The target is an invasion associated locus B family protein from Labrys.

Target sequence: MTPFCREESMLKTSLSLAFALLVSAAQAQTQAQDAAPAKSPLPGGASSIQESYEDWRVLCNVVNNAKQCAIQQVQSDTKTGQRVLAVELNPRADGGTSGNLVMPFGLQFDAGVSLALDAGTNGKPLNYKTCIPAGCLVPLALDANTITALKAGKELKLTAKSVDDGVKPLVFTVSLKGFGPALDRATAILK

The site centers on a target strand running from Ser47 to Tyr53. Around it lie the loop residues Lys39, Pro43, Gly44, Ala46 and Glu54, with Arg185 contributed by a helix. The binder is a 65-residue minibinder.

Starting sequence: MKLLAKYQLGEGHYMALYKKDNYYYVENYYKDDDGIREVNITYLSPDETEDTARERFEELLKELQ

This is the structural model for those sequences.
Amino acid sequence: MTPFCREESMLKTSLSLAFALLVSAAQAQTQAQDAAPAKSPLPGGASSIQESYEDWRVLCNVVNNAKQCAIQQVQSDTKTGQRVLAVELNPRADGGTSGNLVMPFGLQFDAGVSLALDAGTNGKPLNYKTCIPAGCLVPLALDANTITALKAGKELKLTAKSVDDGVKPLVFTVSLKGFGPALDRATAILK
Amino acid sequence: MKLLAKYQLGEGHYMALYKKDNYYYVENYYKDDDGIREVNITYLSPDETEDTARERFEELLKELQ
Repeated sequence: MTPFCREESMLKTSLSLAFALLVSAAQAQTQAQDAAPAKSPLPGGASSIQESYEDWRVLCNVVNNAKQCAIQQVQSDTKTGQRVLAVELNPRADGGTSGNLVMPFGLQFDAGVSLALDAGTNGKPLNYKTCIPAGCLVPLALDANTITALKAGKELKLTAKSVDDGVKPLVFTVSLKGFGPALDRATAILK
Repeated sequence: MKLLAKYQLGEGHYMALYKKDNYYYVENYYKDDDGIREVNITYLSPDETEDTARERFEELLKELQ
């Protein structure tokens, strides 16, 4: 008579019942219901927001309990879907606005990027700062007069120079359709 | 179809305002790694403009909160 089966039988039965009951009563479930986060300070209590205003997009989220917003326009090659150009602006609660142009690769850095509003003349060329995988960055700092002009404008032309043999400047057109509403919305969310 | 607004209301919980042709609608849905679930769609009046549709969207958000 081998004394092997009874001990294992009792062990399996005891373990099975004890673990099933304890797991069912686990207090982890109370955390999920009570830990529902306090409403975010963004509209509707949302943790992140994306809104479209014509050719401009508002993006907001919360980082370290502080609201952050950007407005952006992204242009892509319709054939490849690759990003060609982006403009990202960050209004601040204190009323300032900064941002970047994200220019494509293959442009002459020493030529910079010149901006012209509508049929206006090119301003002083802006300098490239650095390149990242998304493109080459040109910092922007926009004062109140510039913002007012942009809100009233139709398009912003960016003039750059390719590294190719062609001496013709490259001109990129940034639509200002929806710029005013998008910037106003982002500023209002930040207040 | 054009996305006008997308709000994240919680983990995997979204509410979005869309324009299609001449009408607006709101989707309230949950999304996880396997896809979109529990979609509720509210069609707005055909008389809405983009501005009034955005107002209706914010009103619907208030009703959830």

At the outset, the binder's first strand pairs with the target strand through the backbones of Leu4, Lys6 and Gln8. Binder Tyr7 rests against target Pro43, Ala46, Ile49 and Glu51 and hydrogen bonds to Glu51 and Arg185. From the binder's helix, Arg54 reaches target Ser52 and Tyr53, while Glu58 forms a salt bridge with target Arg185. All structures and binding changes here are computed predictions, unconfirmed by measurement. Every swap is made in the binder, on the current lead.

Trial 1 swaps glutamine 8 to glutamate and tyrosine 43 to proline, and the design ranks higher than the start. Glu8 keeps the same hydrogen bonds to target Ser47 and Ser48, and binder position 43, in the fourth strand, has no lasting target contact before or after. The binder shifts, and its Glu58 no longer sits close to target Glu51, which may ease charge repulsion. Both swaps are kept.

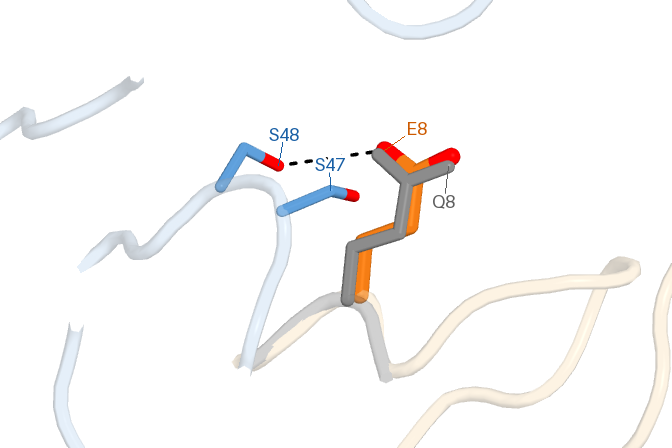
Glutamine 8 to glutamate beside target Ser47 and Ser48, with the old binder overlaid on the new pose, the old side chain gray, the new one orange and target residues blue. Each close-up shows one of several predicted models, with close polar atoms joined by dashes; the text goes by what most predictions agree on, which may be fewer bonds.

Trial 2, lysine 6 to asparagine, is predicted to improve binding. Either residue pairs with target Gln50 through the backbone, so the contacts do not explain the gain, although the pose moves. Asn6 joins the current lead.

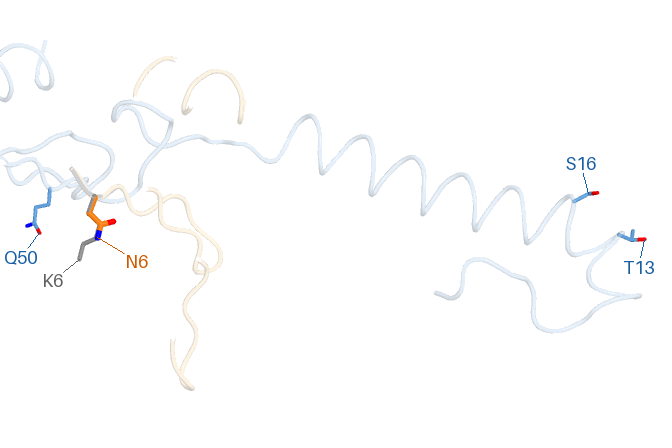
Lysine 6 to asparagine, with target Thr13, Ser16 and Gln50.

Trial 3 combines alanine 5 to glycine with glutamate 58 to asparagine and ranks lower. The salt bridge to target Arg185 gives way to a glancing contact, while position 5 still only brushes target Gln50 and Glu51. The lost charge pair could be responsible, or glycine could loosen the pairing strand. Neither swap is kept.

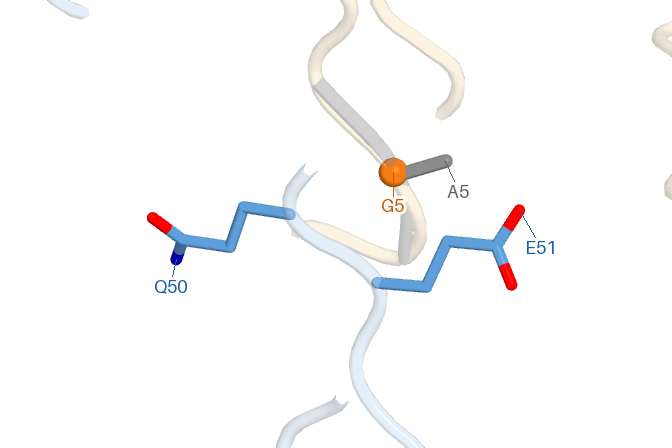
Alanine 5 to glycine near target Gln50 and Glu51, with the old binder overlaid on the new pose.

Trial 4 changes asparagine 6 to tryptophan, tyrosine 7 to aspartate and glutamate 8 to asparagine. It ranks far lower and is dropped. No reliable pose emerges, so the new contacts are unknown. One plausible cause is that aspartate removes the aromatic ring and brings a negative charge toward target Glu51.

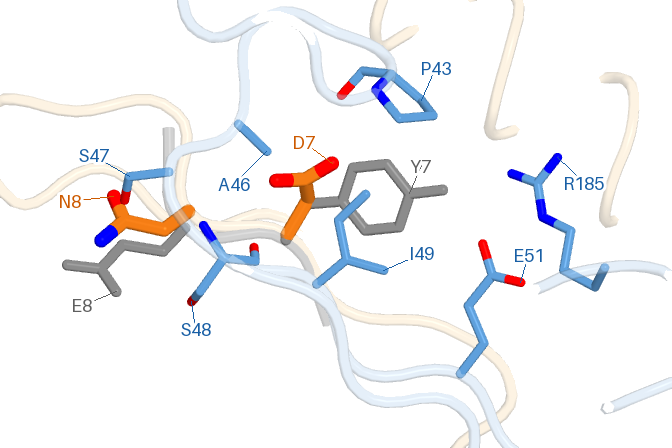
Tyrosine 7 to aspartate and glutamate 8 to asparagine, overlaid on the earlier pose, with target Pro43, Ala46 to Ile49, Glu51 and Arg185.

Trial 5 returns glutamate 8 to glutamine and is inferior by the score. The hydrogen bonds to target Ser47 and Ser48 persist, so the preference may reflect charge or the accompanying shift in pose. Glu8 stays, now supported by a single swap.

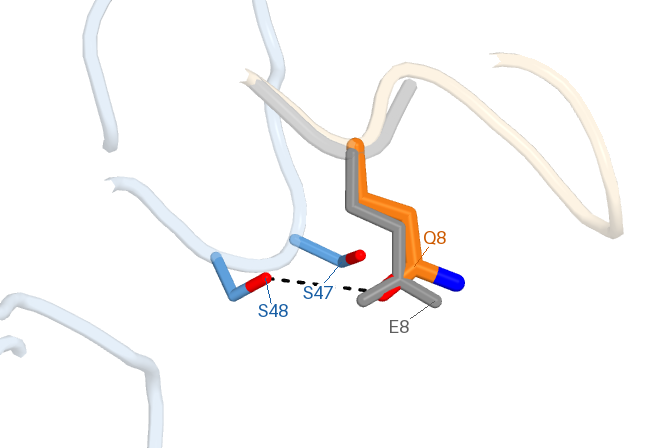
Glutamate 8 to glutamine, with target Ser47 and Ser48.

In trial 6, tyrosine 7 to phenylalanine is predicted to destabilize the complex greatly. The ring still lies against the same target residues, but without the hydroxyl, the hydrogen bonds to target Glu51 and Arg185 vanish. This part of the site appears to need a polar partner for those charged groups as well as a ring to cover its nonpolar surface. Tyr7 stays.

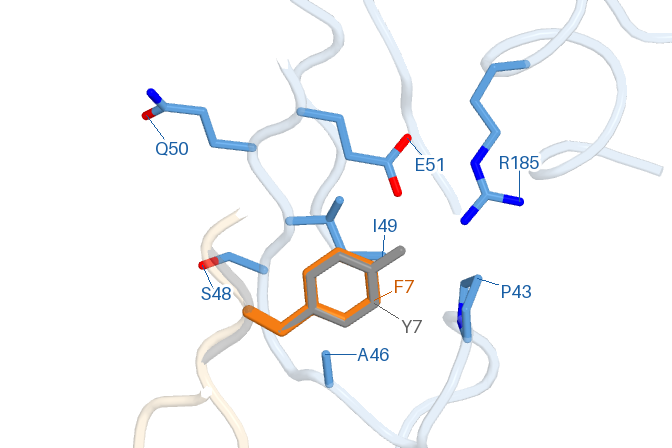
Tyrosine 7 to phenylalanine among target Pro43, Ala46, Ile49, Glu51 and Arg185, with the old binder overlaid on the new pose.

Trial 7 swaps tyrosine 7 to leucine, glutamate 8 to serine and glutamate 50 to leucine, and ranks far lower. Leu7 still touches target Ala46 and Ile49 but loses Pro43, Glu51 and Arg185. Ser8 keeps the backbone pairing while its side-chain bond goes to target Ser47 instead of Ser48, and helix position 50 gives up a faint contact with target Ser52. Given trial 6, losing tyrosine is the likeliest cause. The current lead stands.

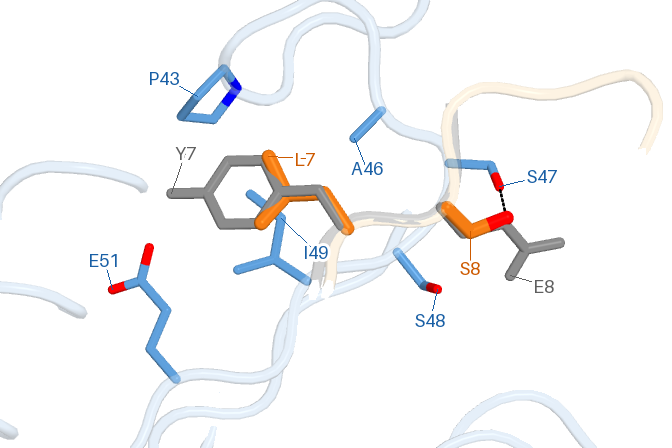
Tyrosine 7 to leucine and glutamate 8 to serine near target Pro43, Ala46 to Ile49 and Glu51, with the old binder overlaid on the new pose.

Trial 8 brings together asparagine 6 to glutamate, glutamate 50 to lysine and arginine 54 to methionine, and is predicted to impair binding. Glu6 gains packing and a hydrogen bond with target Gln50, and Lys50 grazes target Glu54. However, Met54 loses arginine's bond to the target Ser52 backbone and its contact with Tyr53, and the salt bridge from binder Glu58 also goes. The helix's losses seem to outweigh the strand's gains, and the swaps are discarded.

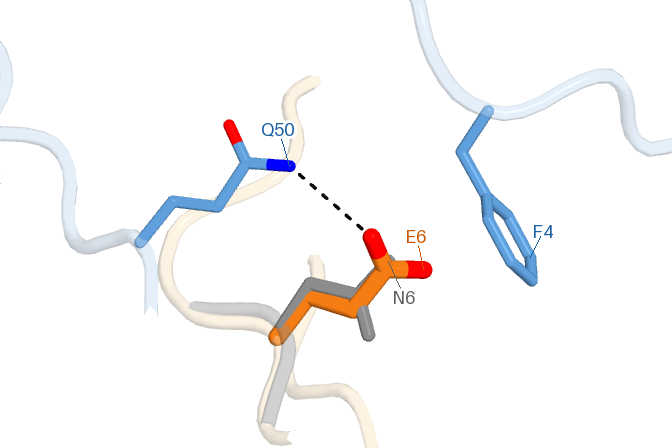
Asparagine 6 to glutamate near target Phe4 and Gln50, with the old binder overlaid on the new pose.

Trial 9 reverts the binder's proline 43 to tyrosine and ranks lower. Neither residue holds a steady contact with the target, so proline's advantage may be indirect, through the binder's shape or placement. Proline is retained.

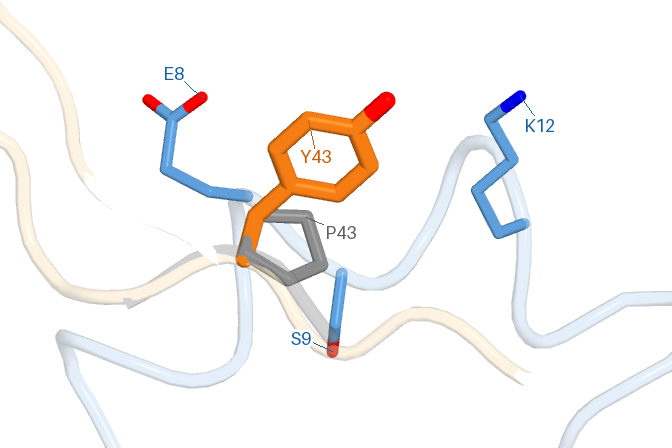
Proline 43 to tyrosine, with target Glu8, Ser9 and Lys12 and the old binder overlaid on the new pose.

Trial 10, leucine 4 to lysine with arginine 54 to asparagine, is far inferior by the score. Lys4 preserves the backbone pairing with target Ser52, but the short Asn54 no longer engages target Ser52 or Tyr53. This again suggests that arginine's reach matters, though lysine may carry its own cost. Both swaps are dropped.

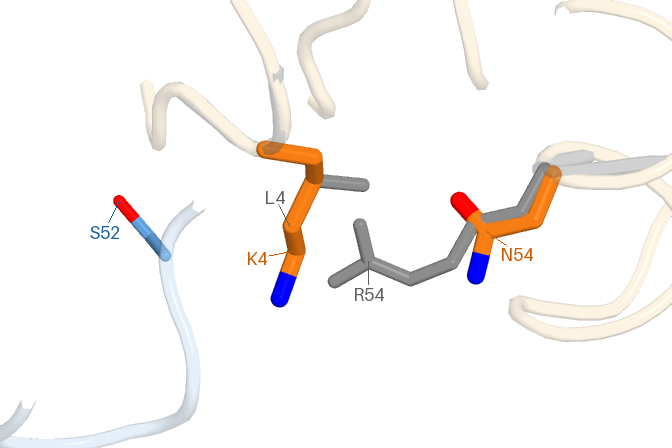
Leucine 4 to lysine and arginine 54 to asparagine near target Ser52, with the old binder overlaid on the new pose.

Trial 11 swaps leucine 9 to tyrosine and arginine 54 to methionine, and is predicted to impair binding severely. In the current lead, Leu9 sits against target Ala46 and Arg54 holds target Ser52 and Tyr53. The variant cannot be placed with confidence, so crowding at position 9 and loss of the arginine contacts remain conjectures. The current lead is unchanged.

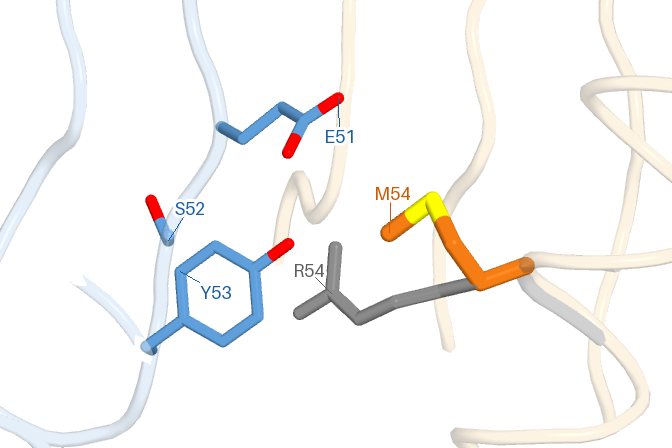
Arginine 54 to methionine, overlaid on the earlier pose, with target Glu51, Ser52 and Tyr53.

Trial 12 changes glutamate 58 to leucine and glutamine 65 to asparagine, a pair predicted to stabilize the complex. Leu58 trades the salt bridge for a light touch on target Arg185, and the terminal residue skims target Lys39 and Gly44 as before. These contacts do not account for the gain, but they show that the bridge is dispensable here. Leucine may suit the helix better than the asparagine of trial 3, though neither was tested alone. Both swaps carry forward.

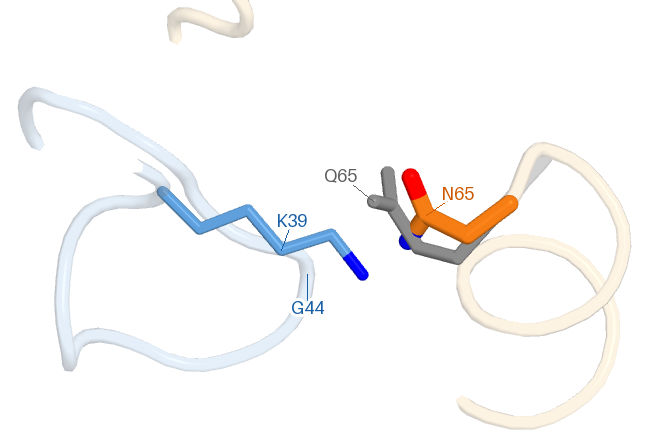
Glutamine 65 to asparagine near target Lys39 and Gly44, with the old binder overlaid on the new pose.

With tyrosine 7 to leucine and tyrosine 29 to histidine, trial 13 ranks far lower. Leu7 again reaches only target Ala46 and Ile49, and position 29, in the third strand, has no stable target contact either way. A new hydrogen bond from binder Asn65 to the target Gly44 backbone apparently cannot compensate. Both tyrosines stay.

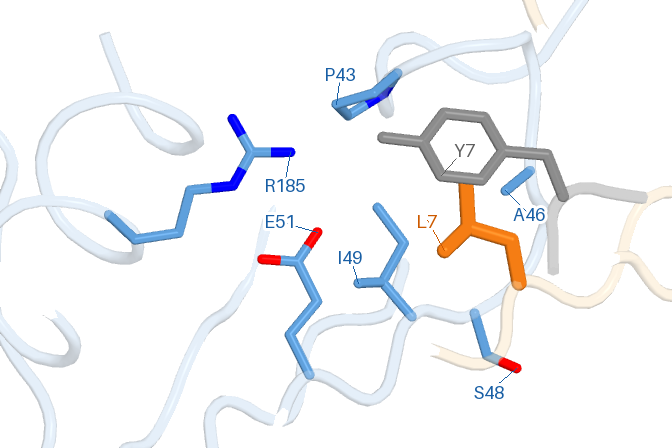
Tyrosine 7 to leucine, with target Pro43, Ala46, Ser48, Ile49, Glu51 and Arg185.

Trial 14 swaps alanine 5 to leucine, glutamate 8 to histidine and glutamate 27 to phenylalanine, and is far inferior by the score. Leu5 gains packing against target Glu51, and the side-chain bond at position 8 moves from target Ser48 to Ser47. Position 27, in the third strand, loses its contact with target Pro3, and the current lead's salt bridge from binder Lys2 to target Glu54 disappears. The causes cannot be separated here, and nothing is kept.

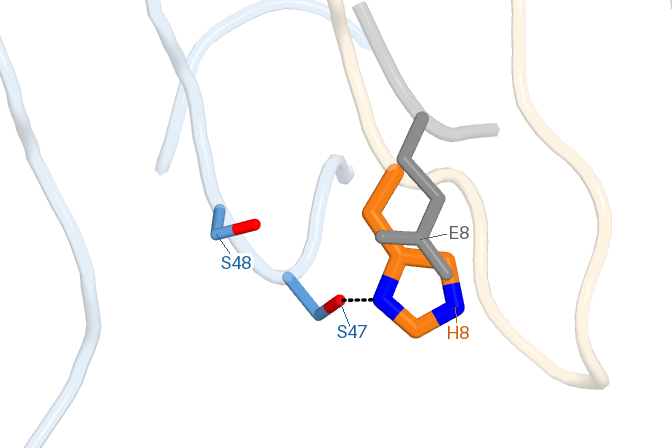
Glutamate 8 to histidine, with target Ser47 and Ser48.

Trial 15 changes leucine 4 to tyrosine, tyrosine 18 to leucine and glutamate 27 to methionine, and ranks about level with the current lead, which stays. Tyr4 maintains the backbone pairing with target Ser52, and position 18, in the second strand, still has no lasting target contact. The contacts with target Pro3 and Glu54 are lost again without net cost, suggesting that trial 14 suffers more from the side chains it introduces.

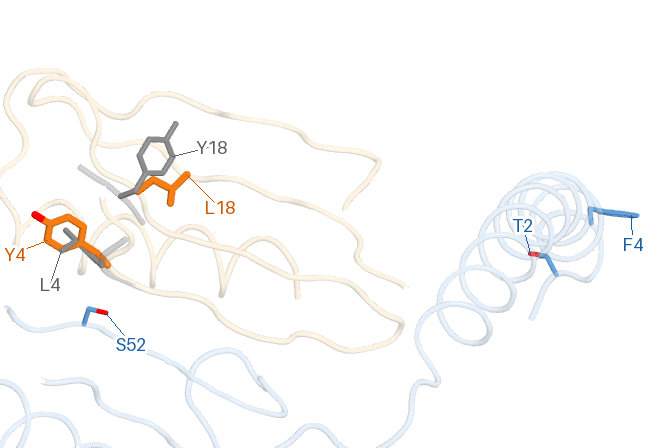
Leucine 4 to tyrosine and tyrosine 18 to leucine, with target Thr2, Phe4 and Ser52.

Trial 16 swaps asparagine 6 to leucine, aspartate 34 to lysine and lysine 62 to glutamate, and is superior by the score. Leu6 keeps the backbone bond to target Gln50 and now also packs against that residue. Lys34, in a loop, makes no steady target contact, and Glu62, in the helix, just reaches target Gly44. The added packing is a plausible explanation, but the charge changes may contribute. All three are kept.

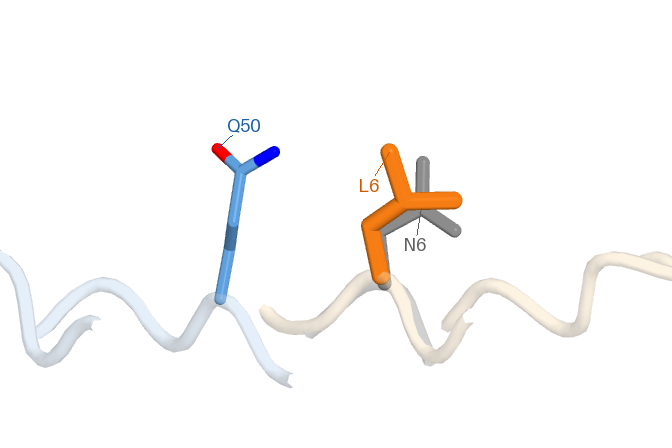
Asparagine 6 to leucine beside target Gln50.

The design from trial 16 is the best overall. It ranks far higher than the start, and its interface is predicted with confidence. It carries Leu6, Glu8, Lys34, Pro43, Leu58, Glu62 and Asn65.

Final sequence: MKLLALYELGEGHYMALYKKDNYYYVENYYKDDKGIREVNITPLSPDETEDTARERFLELLEELN

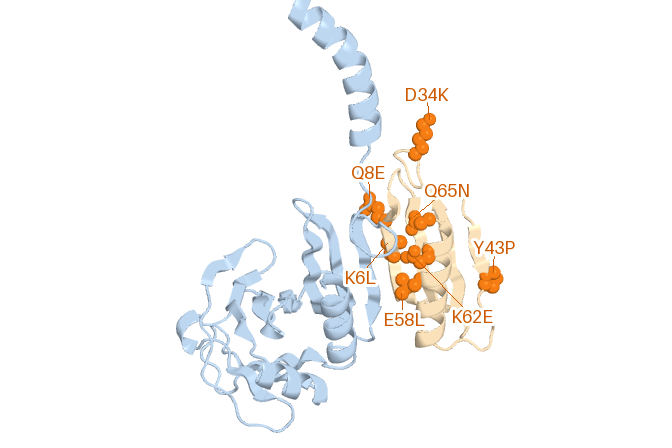
The final complex, with the target pale blue, the binder pale orange and side chains that differ from the start as orange spheres.

The predictions favor a binder that pairs a strand with target Ser47 to Ser52 through the backbones of positions 4, 6 and 8. The clearest side-chain need is tyrosine at binder position 7, its ring against target Ala46 and Ile49 and its hydroxyl bonded to Glu51 and Arg185. Glutamate is preferred at position 8, bonded to target Ser48. Leucine fits at position 6 against target Gln50 and at position 9 against target Ala46, while position 4 appears to accept leucine or tyrosine.

On the binder's helix, the predictions favor arginine at position 54 to reach target Ser52 and Tyr53, although it is only ever replaced alongside other swaps. Position 58 need not be acidic. At the edges, binder Leu61 covers target Pro43 and Gly44, binder Asn65 bonds to target Lys39 and Gly44, and binder Lys2 pairs with target Glu54. The changes to avoid are replacing binder Tyr7, even with phenylalanine, shortening Arg54, and giving up Glu8 or the binder's Pro43.